User: The target is a chemokine interleukin-8-like domain-containing protein from Otophysi: MSTAAAALLLFTAVFWGKTEAFSDDALDCCLSTSGQLVPRHIVVSYMVQSQDTGCSLSATVFITRKGKRLCSPPPEHKAYPWVAKLIAHLEKLQEKQHNKRQ

The starting antibody Fv, numbered sequentially along each chain, is: VH: QITLKESGPTLVKPTQTLTLTCSFSGFSLDTNNVAVGWIRQPPGKALEWLALILYNGNTRHTTSLKTRLTISKDTSKNQVVLTMTNMDPVDTATYYCARRNTFVLIDEPDILIWGQGTTVTVSS VL: ELVLTQPPSVSAAPGQKVTISCSGSSSELRYLAVSWYQQLPGTAPKLLIYDDDERASGIPDRFSGSKSGTSATLGITGLQTGDEADYYCGTRPSISPYYVFGGGTELTVL

Advisor: All structures and binding outcomes here are computed predictions, not measurements.

User: What does VH Phe103→Trp do?

Advisor: It is predicted to impair binding severely. In CDR-H3, Phe103 nestles against target Asp28, Cys29, Cys30, Val61, Arg69 and Cys71. The variant cannot be placed reliably, perhaps because the double ring is too bulky for this site.

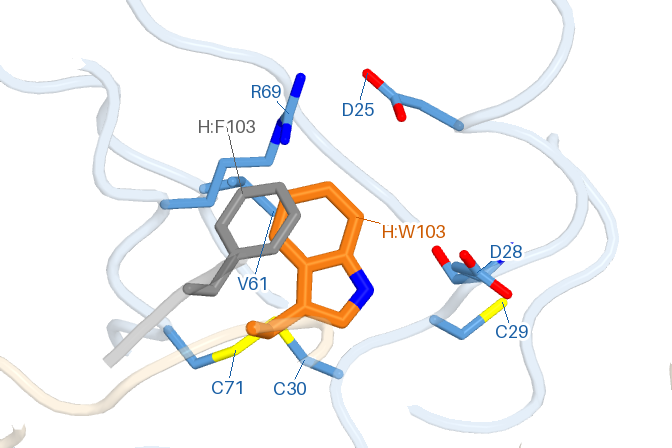
VH Phe103→Trp, with the old side chain gray, the new one orange and target residues, including Val61, Arg69 and Cys71, blue. Each close-up shows one of several predicted models, with close polar atoms joined by dashes; only those that persist from model to model count as bonds in the text.

User: And VH Tyr55→Trp/Asn56→Phe with VL Asp52→Lys?

Advisor: The combination is computed to be highly unfavorable. In CDR-H2, Tyr55 hydrogen-bonds to target Asp28 and the Cys29 backbone, and Asn56 to the target's Leu27 backbone. VL Asp52 forms a salt bridge with target Lys66, which a lysine could repel. No dependable complex emerges, and the three effects cannot be separated.

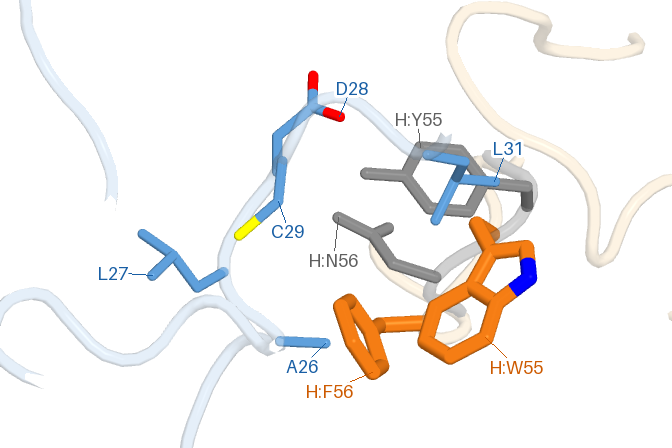
VH Tyr55→Trp/Asn56→Phe overlaid on the parent pose, near target Leu27, Asp28 and Cys29.

User: What about VH Asn33→Gln?

Advisor: This is predicted to impair binding greatly. Asn33, in CDR-H1, hydrogen-bonds to the target backbone at Cys29 and Leu31 and rests against Cys30 and Leu31. Glutamine leaves the pose uncertain; its extra methylene may push the amide out of register.

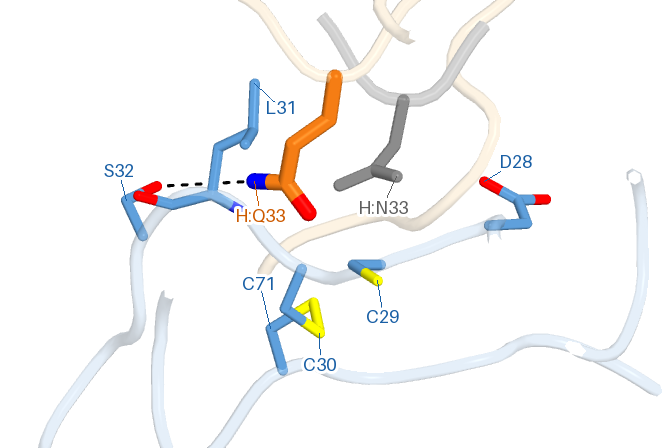
VH Asn33→Gln beside target Cys29, Cys30 and Leu31.

User: How does VH Asp30→Ser fare?

Advisor: It is computed to be favorable and enters the parent sequence. Either residue at this CDR-H1 position only grazes target Leu31, so the contacts do not explain the gain.

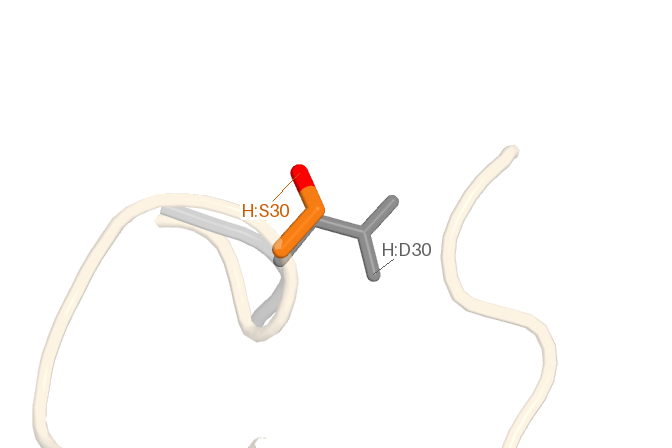
VH Asp30→Ser, with the old binder overlaid on the new pose and no target residue close enough to draw.

User: What happens with VH Asn33→Asp?

Advisor: Predicted binding is sharply impaired, and the binding mode is unresolved. Aspartate matches asparagine in size, but its side chain cannot donate a hydrogen bond to the target backbone, and its charge may repel target Asp28.

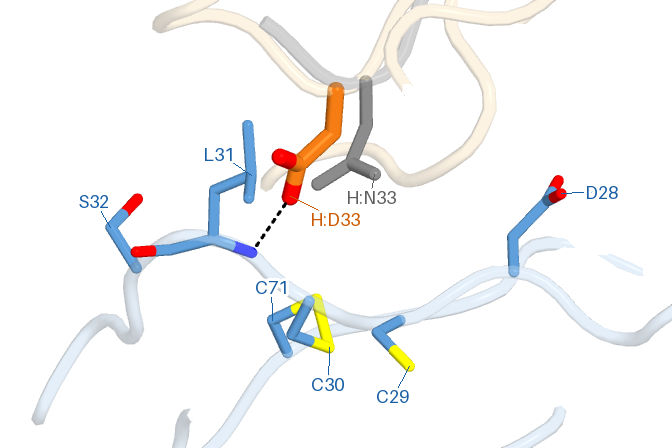
VH Asn33→Asp near target Asp28, Cys29 and Leu31.

User: And VH Asn33→Trp with VL Leu32→Gln/Arg92→Thr?

Advisor: Together they are computed to be strongly unfavorable, with no trustworthy pose. VL Leu32 only brushes target Lys66, while VL Arg92 lies near the like-charged target Arg69. Any relief of that repulsion may be outweighed by losing the VH Asn33 hydrogen bonds.

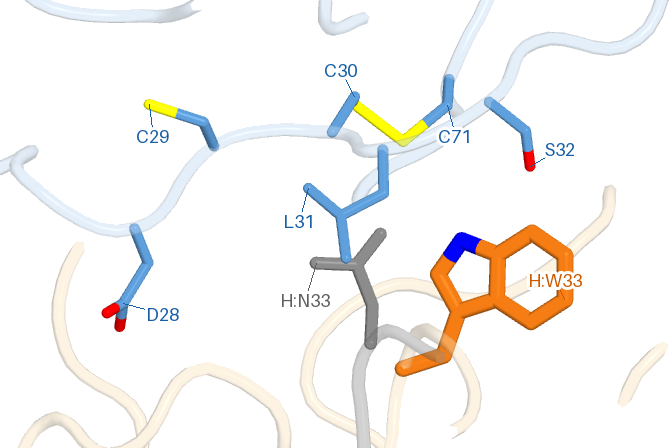
VH Asn33→Trp beside target Cys29, Cys30 and Leu31.

User: What about VH Asn33→Tyr alone?

Advisor: It too is predicted to impair binding severely, and yields no reliable complex. With a longer amide, an acid and a ring each faring badly alone, this stretch of target backbone appears to need asparagine's particular reach and hydrogen bonding.

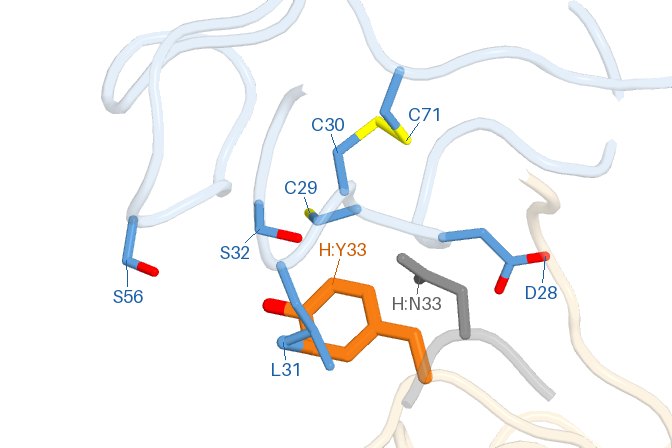
VH Asn33→Tyr near target Cys29, Leu31 and Ser56.

User: How about VH Asn56→Tyr/Arg60→Asn with VL Tyr31→Trp?

Advisor: This variant is computed to be very unfavorable. Two marginal contacts become closer: VH Tyr56 hydrogen-bonds to the target backbone at Leu27 and Asp28, and VL Trp31 engages target Arg65 and Gly67. However, the salt bridge from VH Arg60 to target Asp25 disappears, the pose shifts, and VH Leu105 leaves target Thr33 and Ser34. Those losses may outweigh the local gains.

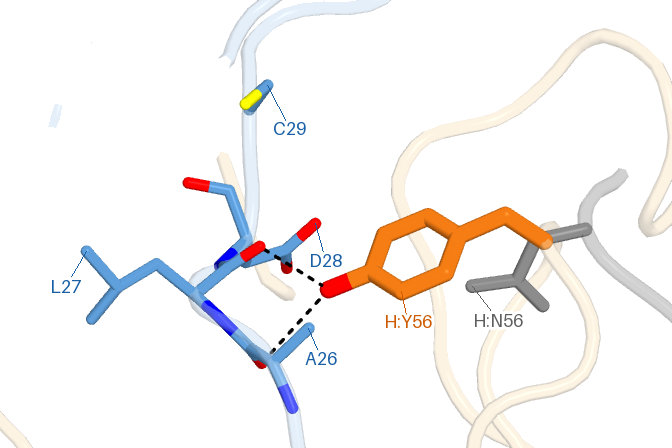
VH Asn56→Tyr beside target Leu27 and Asp28.

User: What does VL Leu32→Arg do?

Advisor: It is predicted to improve binding and joins the parent sequence. In CDR-L1, leucine skims target Lys66, and arginine only skims Arg65 through Gly67. The benefit may be indirect: VH Ile106 and Glu108 gain backbone hydrogen bonds to target Lys68, and Ile106 meets target Leu70, although contacts with target Asp25, Cys30 and Cys71 are lost.

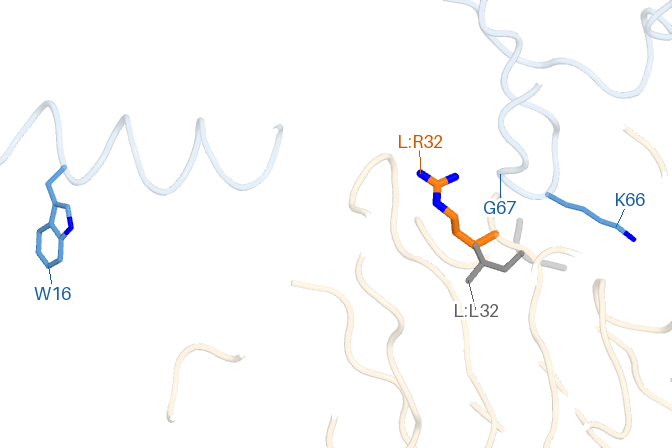
VL Leu32→Arg near target Trp16, Lys66 and Gly67.

User: And VL Asp51→Pro?

Advisor: The computed effect is highly unfavorable. Asp51, in CDR-L2, pairs with target Lys68 and hydrogen-bonds through its backbone to target Lys66. Proline removes the charge and may distort the loop, which could explain why no credible pose appears.

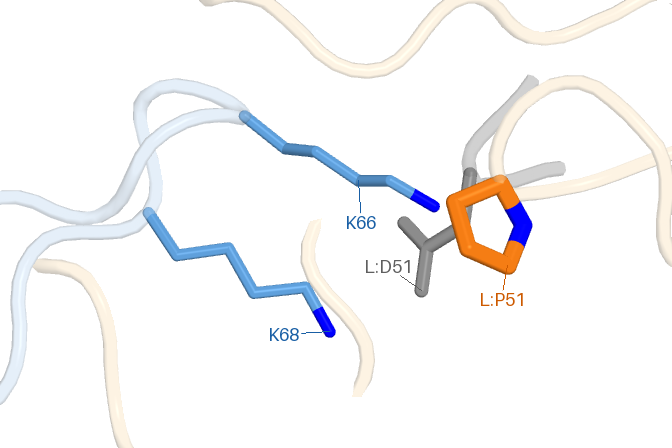
VL Asp51→Pro overlaid on the parent pose, beside target Lys66 and Lys68.

User: What about VH Leu105→Tyr?

Advisor: It is predicted to impair binding. This CDR-H3 leucine lightly touches target Ser34, Lys68 and Leu70. Tyrosine settles against Ser34, but neighboring VH Ile106 loses its backbone hydrogen bond to target Lys68, suggesting that the ring displaces the loop.

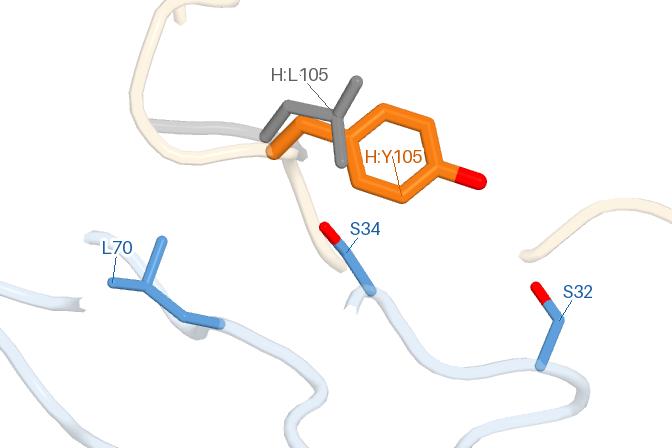
VH Leu105→Tyr near target Ser32, Ser34 and Leu70.

User: How does VH Arg60→Gln with VL Ala33→Asp/Asp52→Gln fare?

Advisor: The set is computed to be strongly unfavorable. VH position 60 moves its hydrogen bond along the target backbone from Ser23 to Asp24. VL Asp33 gains a salt bridge to target Lys68 but loses alanine's backbone bond with target Lys66, while VL position 52 stays peripheral. VH Ile106 and Glu108 both lose their bonds to Lys68, so the new bridge may compete with CDR-H3.

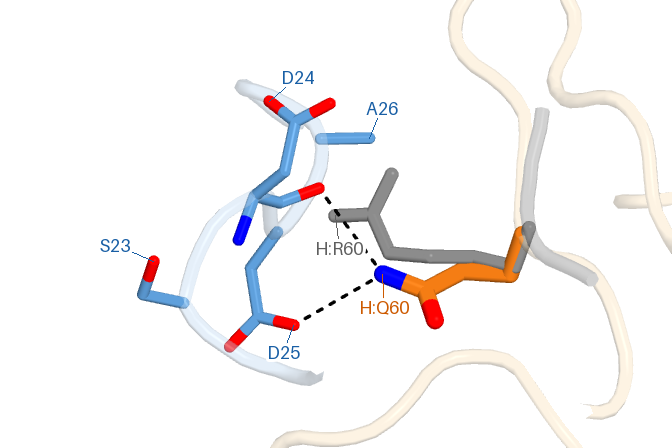
VH Arg60→Gln beside target Ser23, Asp24 and Asp25.

User: And VH Asn58→Phe/Phe103→Tyr/Val104→Phe?

Advisor: This is predicted to improve binding and becomes the parent sequence. Phe58 lies against target Ala26, which asparagine hardly reaches. Tyr103 keeps most of phenylalanine's packing and adds a hydrogen bond to the target's Asp28 backbone. Phe104 retains valine's contacts with target Lys68 and Arg69 and restores backbone pairing with Cys71. Elsewhere, VH Arg100 gains a salt bridge to target Asp24, while VH Ile106 releases target Lys68 and Leu70. No single substitution can take the credit.

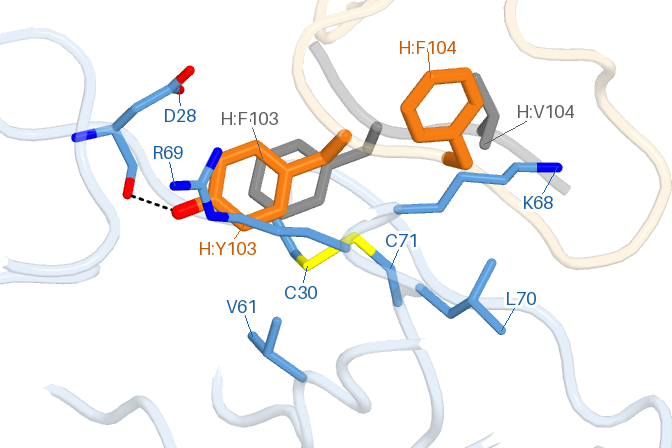
VH Phe103→Tyr/Val104→Phe among target Asp28, Lys68, Arg69 and Cys71.

User: What happens with VH Phe104→Asn?

Advisor: Predicted binding is greatly impaired. The backbone bonds with target Arg69 and Cys71 survive, but packing against Lys68 does not. A small polar group probably covers the lysine's hydrocarbon stem less well than valine or phenylalanine.

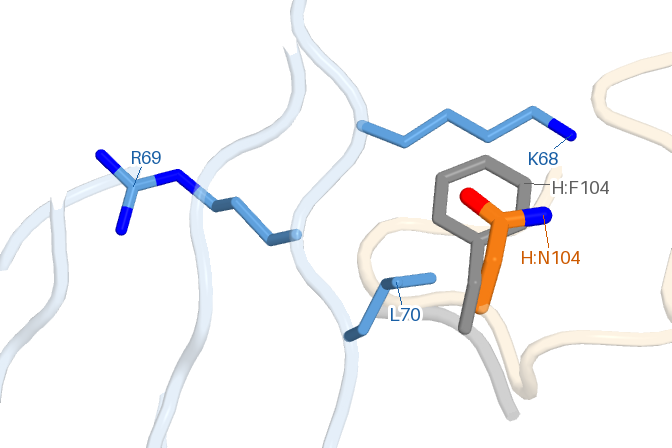
VH Phe104→Asn beside target Lys68, Arg69 and Leu70.

User: What about VH Asn56→Asp/Tyr103→Ala with VL Ile95→Leu?

Advisor: These are computed to be very unfavorable together. VH Asp56 loses the bond to the target's Leu27 backbone, and VH Ala103 keeps only faint contact with target Arg69 and Cys71. VL Leu95 newly engages target Asp28, but the pose shifts and contacts with target Asp24 are lost. Removing the ring is a plausible cause, though it is not isolated.

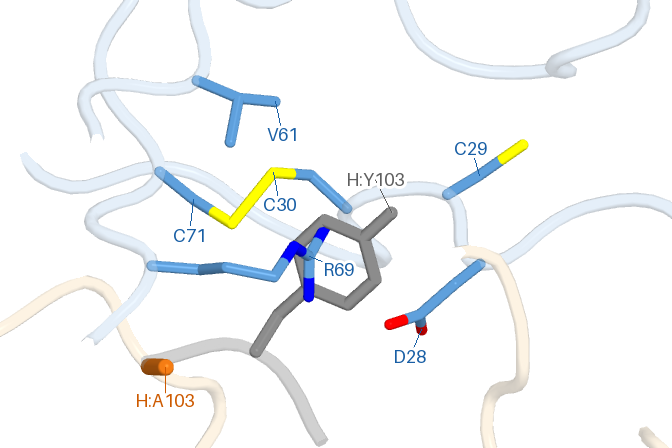
VH Tyr103→Ala among target Asp28, Val61, Arg69 and Cys71.

User: And VL Arg32→Gln?

Advisor: It is predicted to impair binding. Both residues merely brush target Lys66 and Gly67, but VH Arg100 loses its salt bridge to target Asp24, again suggesting an indirect effect.

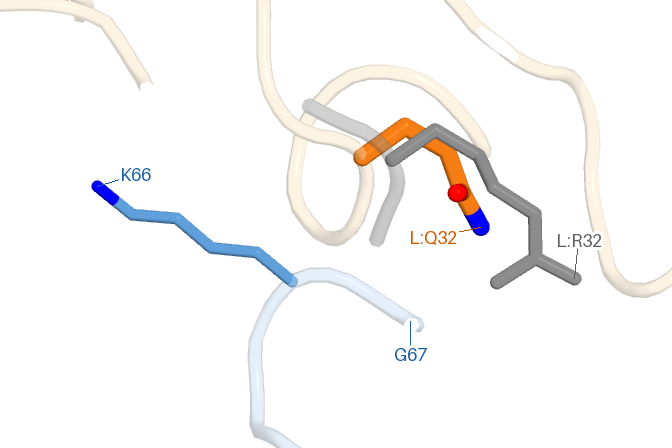
VL Arg32→Gln near target Lys66 and Gly67.

User: Which design ranks highest overall?

Advisor: The one carrying VH Asp30→Ser/Asn58→Phe/Phe103→Tyr/Val104→Phe and VL Leu32→Arg. Its interface is confidently modelled, and its predicted binding is greatly improved over the start. Its sequence is: VH: QITLKESGPTLVKPTQTLTLTCSFSGFSLSTNNVAVGWIRQPPGKALEWLALILYNGFTRHTTSLKTRLTISKDTSKNQVVLTMTNMDPVDTATYYCARRNTYFLIDEPDILIWGQGTTVTVSS VL: ELVLTQPPSVSAAPGQKVTISCSGSSSELRYRAVSWYQQLPGTAPKLLIYDDDERASGIPDRFSGSKSGTSATLGITGLQTGDEADYYCGTRPSISPYYVFGGGTELTVL

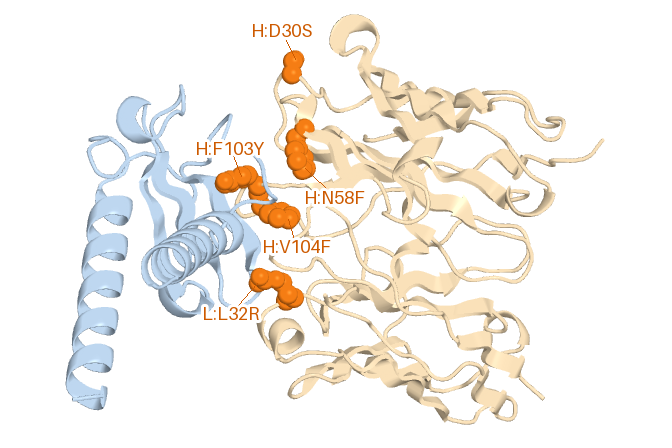
The final complex, with the target pale blue, the binder pale orange and side chains that differ from the start as orange spheres.

User: What does this target want from a binder?

Advisor: The predictions favor precise hydrogen bonding to the target's Leu27 to Leu31 loop, from VH Asn33 alongside Tyr55 and Asn56. At VH 103 they favor a single aromatic ring against target Cys30, Val61, Arg69 and Cys71, and at VH 104 a hydrophobic side chain over target Lys68, with its backbone paired to the target strand. VL Asp51 and Asp52 suit the basic patch around target Lys66, and VH Arg100 complements target Asp24. VH Ser30 and VL Arg32 are preferred despite little direct contact.

They disfavor replacing VH Asn33, as well as tryptophan at VH 103, asparagine at VH 104, tyrosine at VH 105 and proline at VL 51. Added local contacts do not ensure better predicted binding when others are lost across the interface.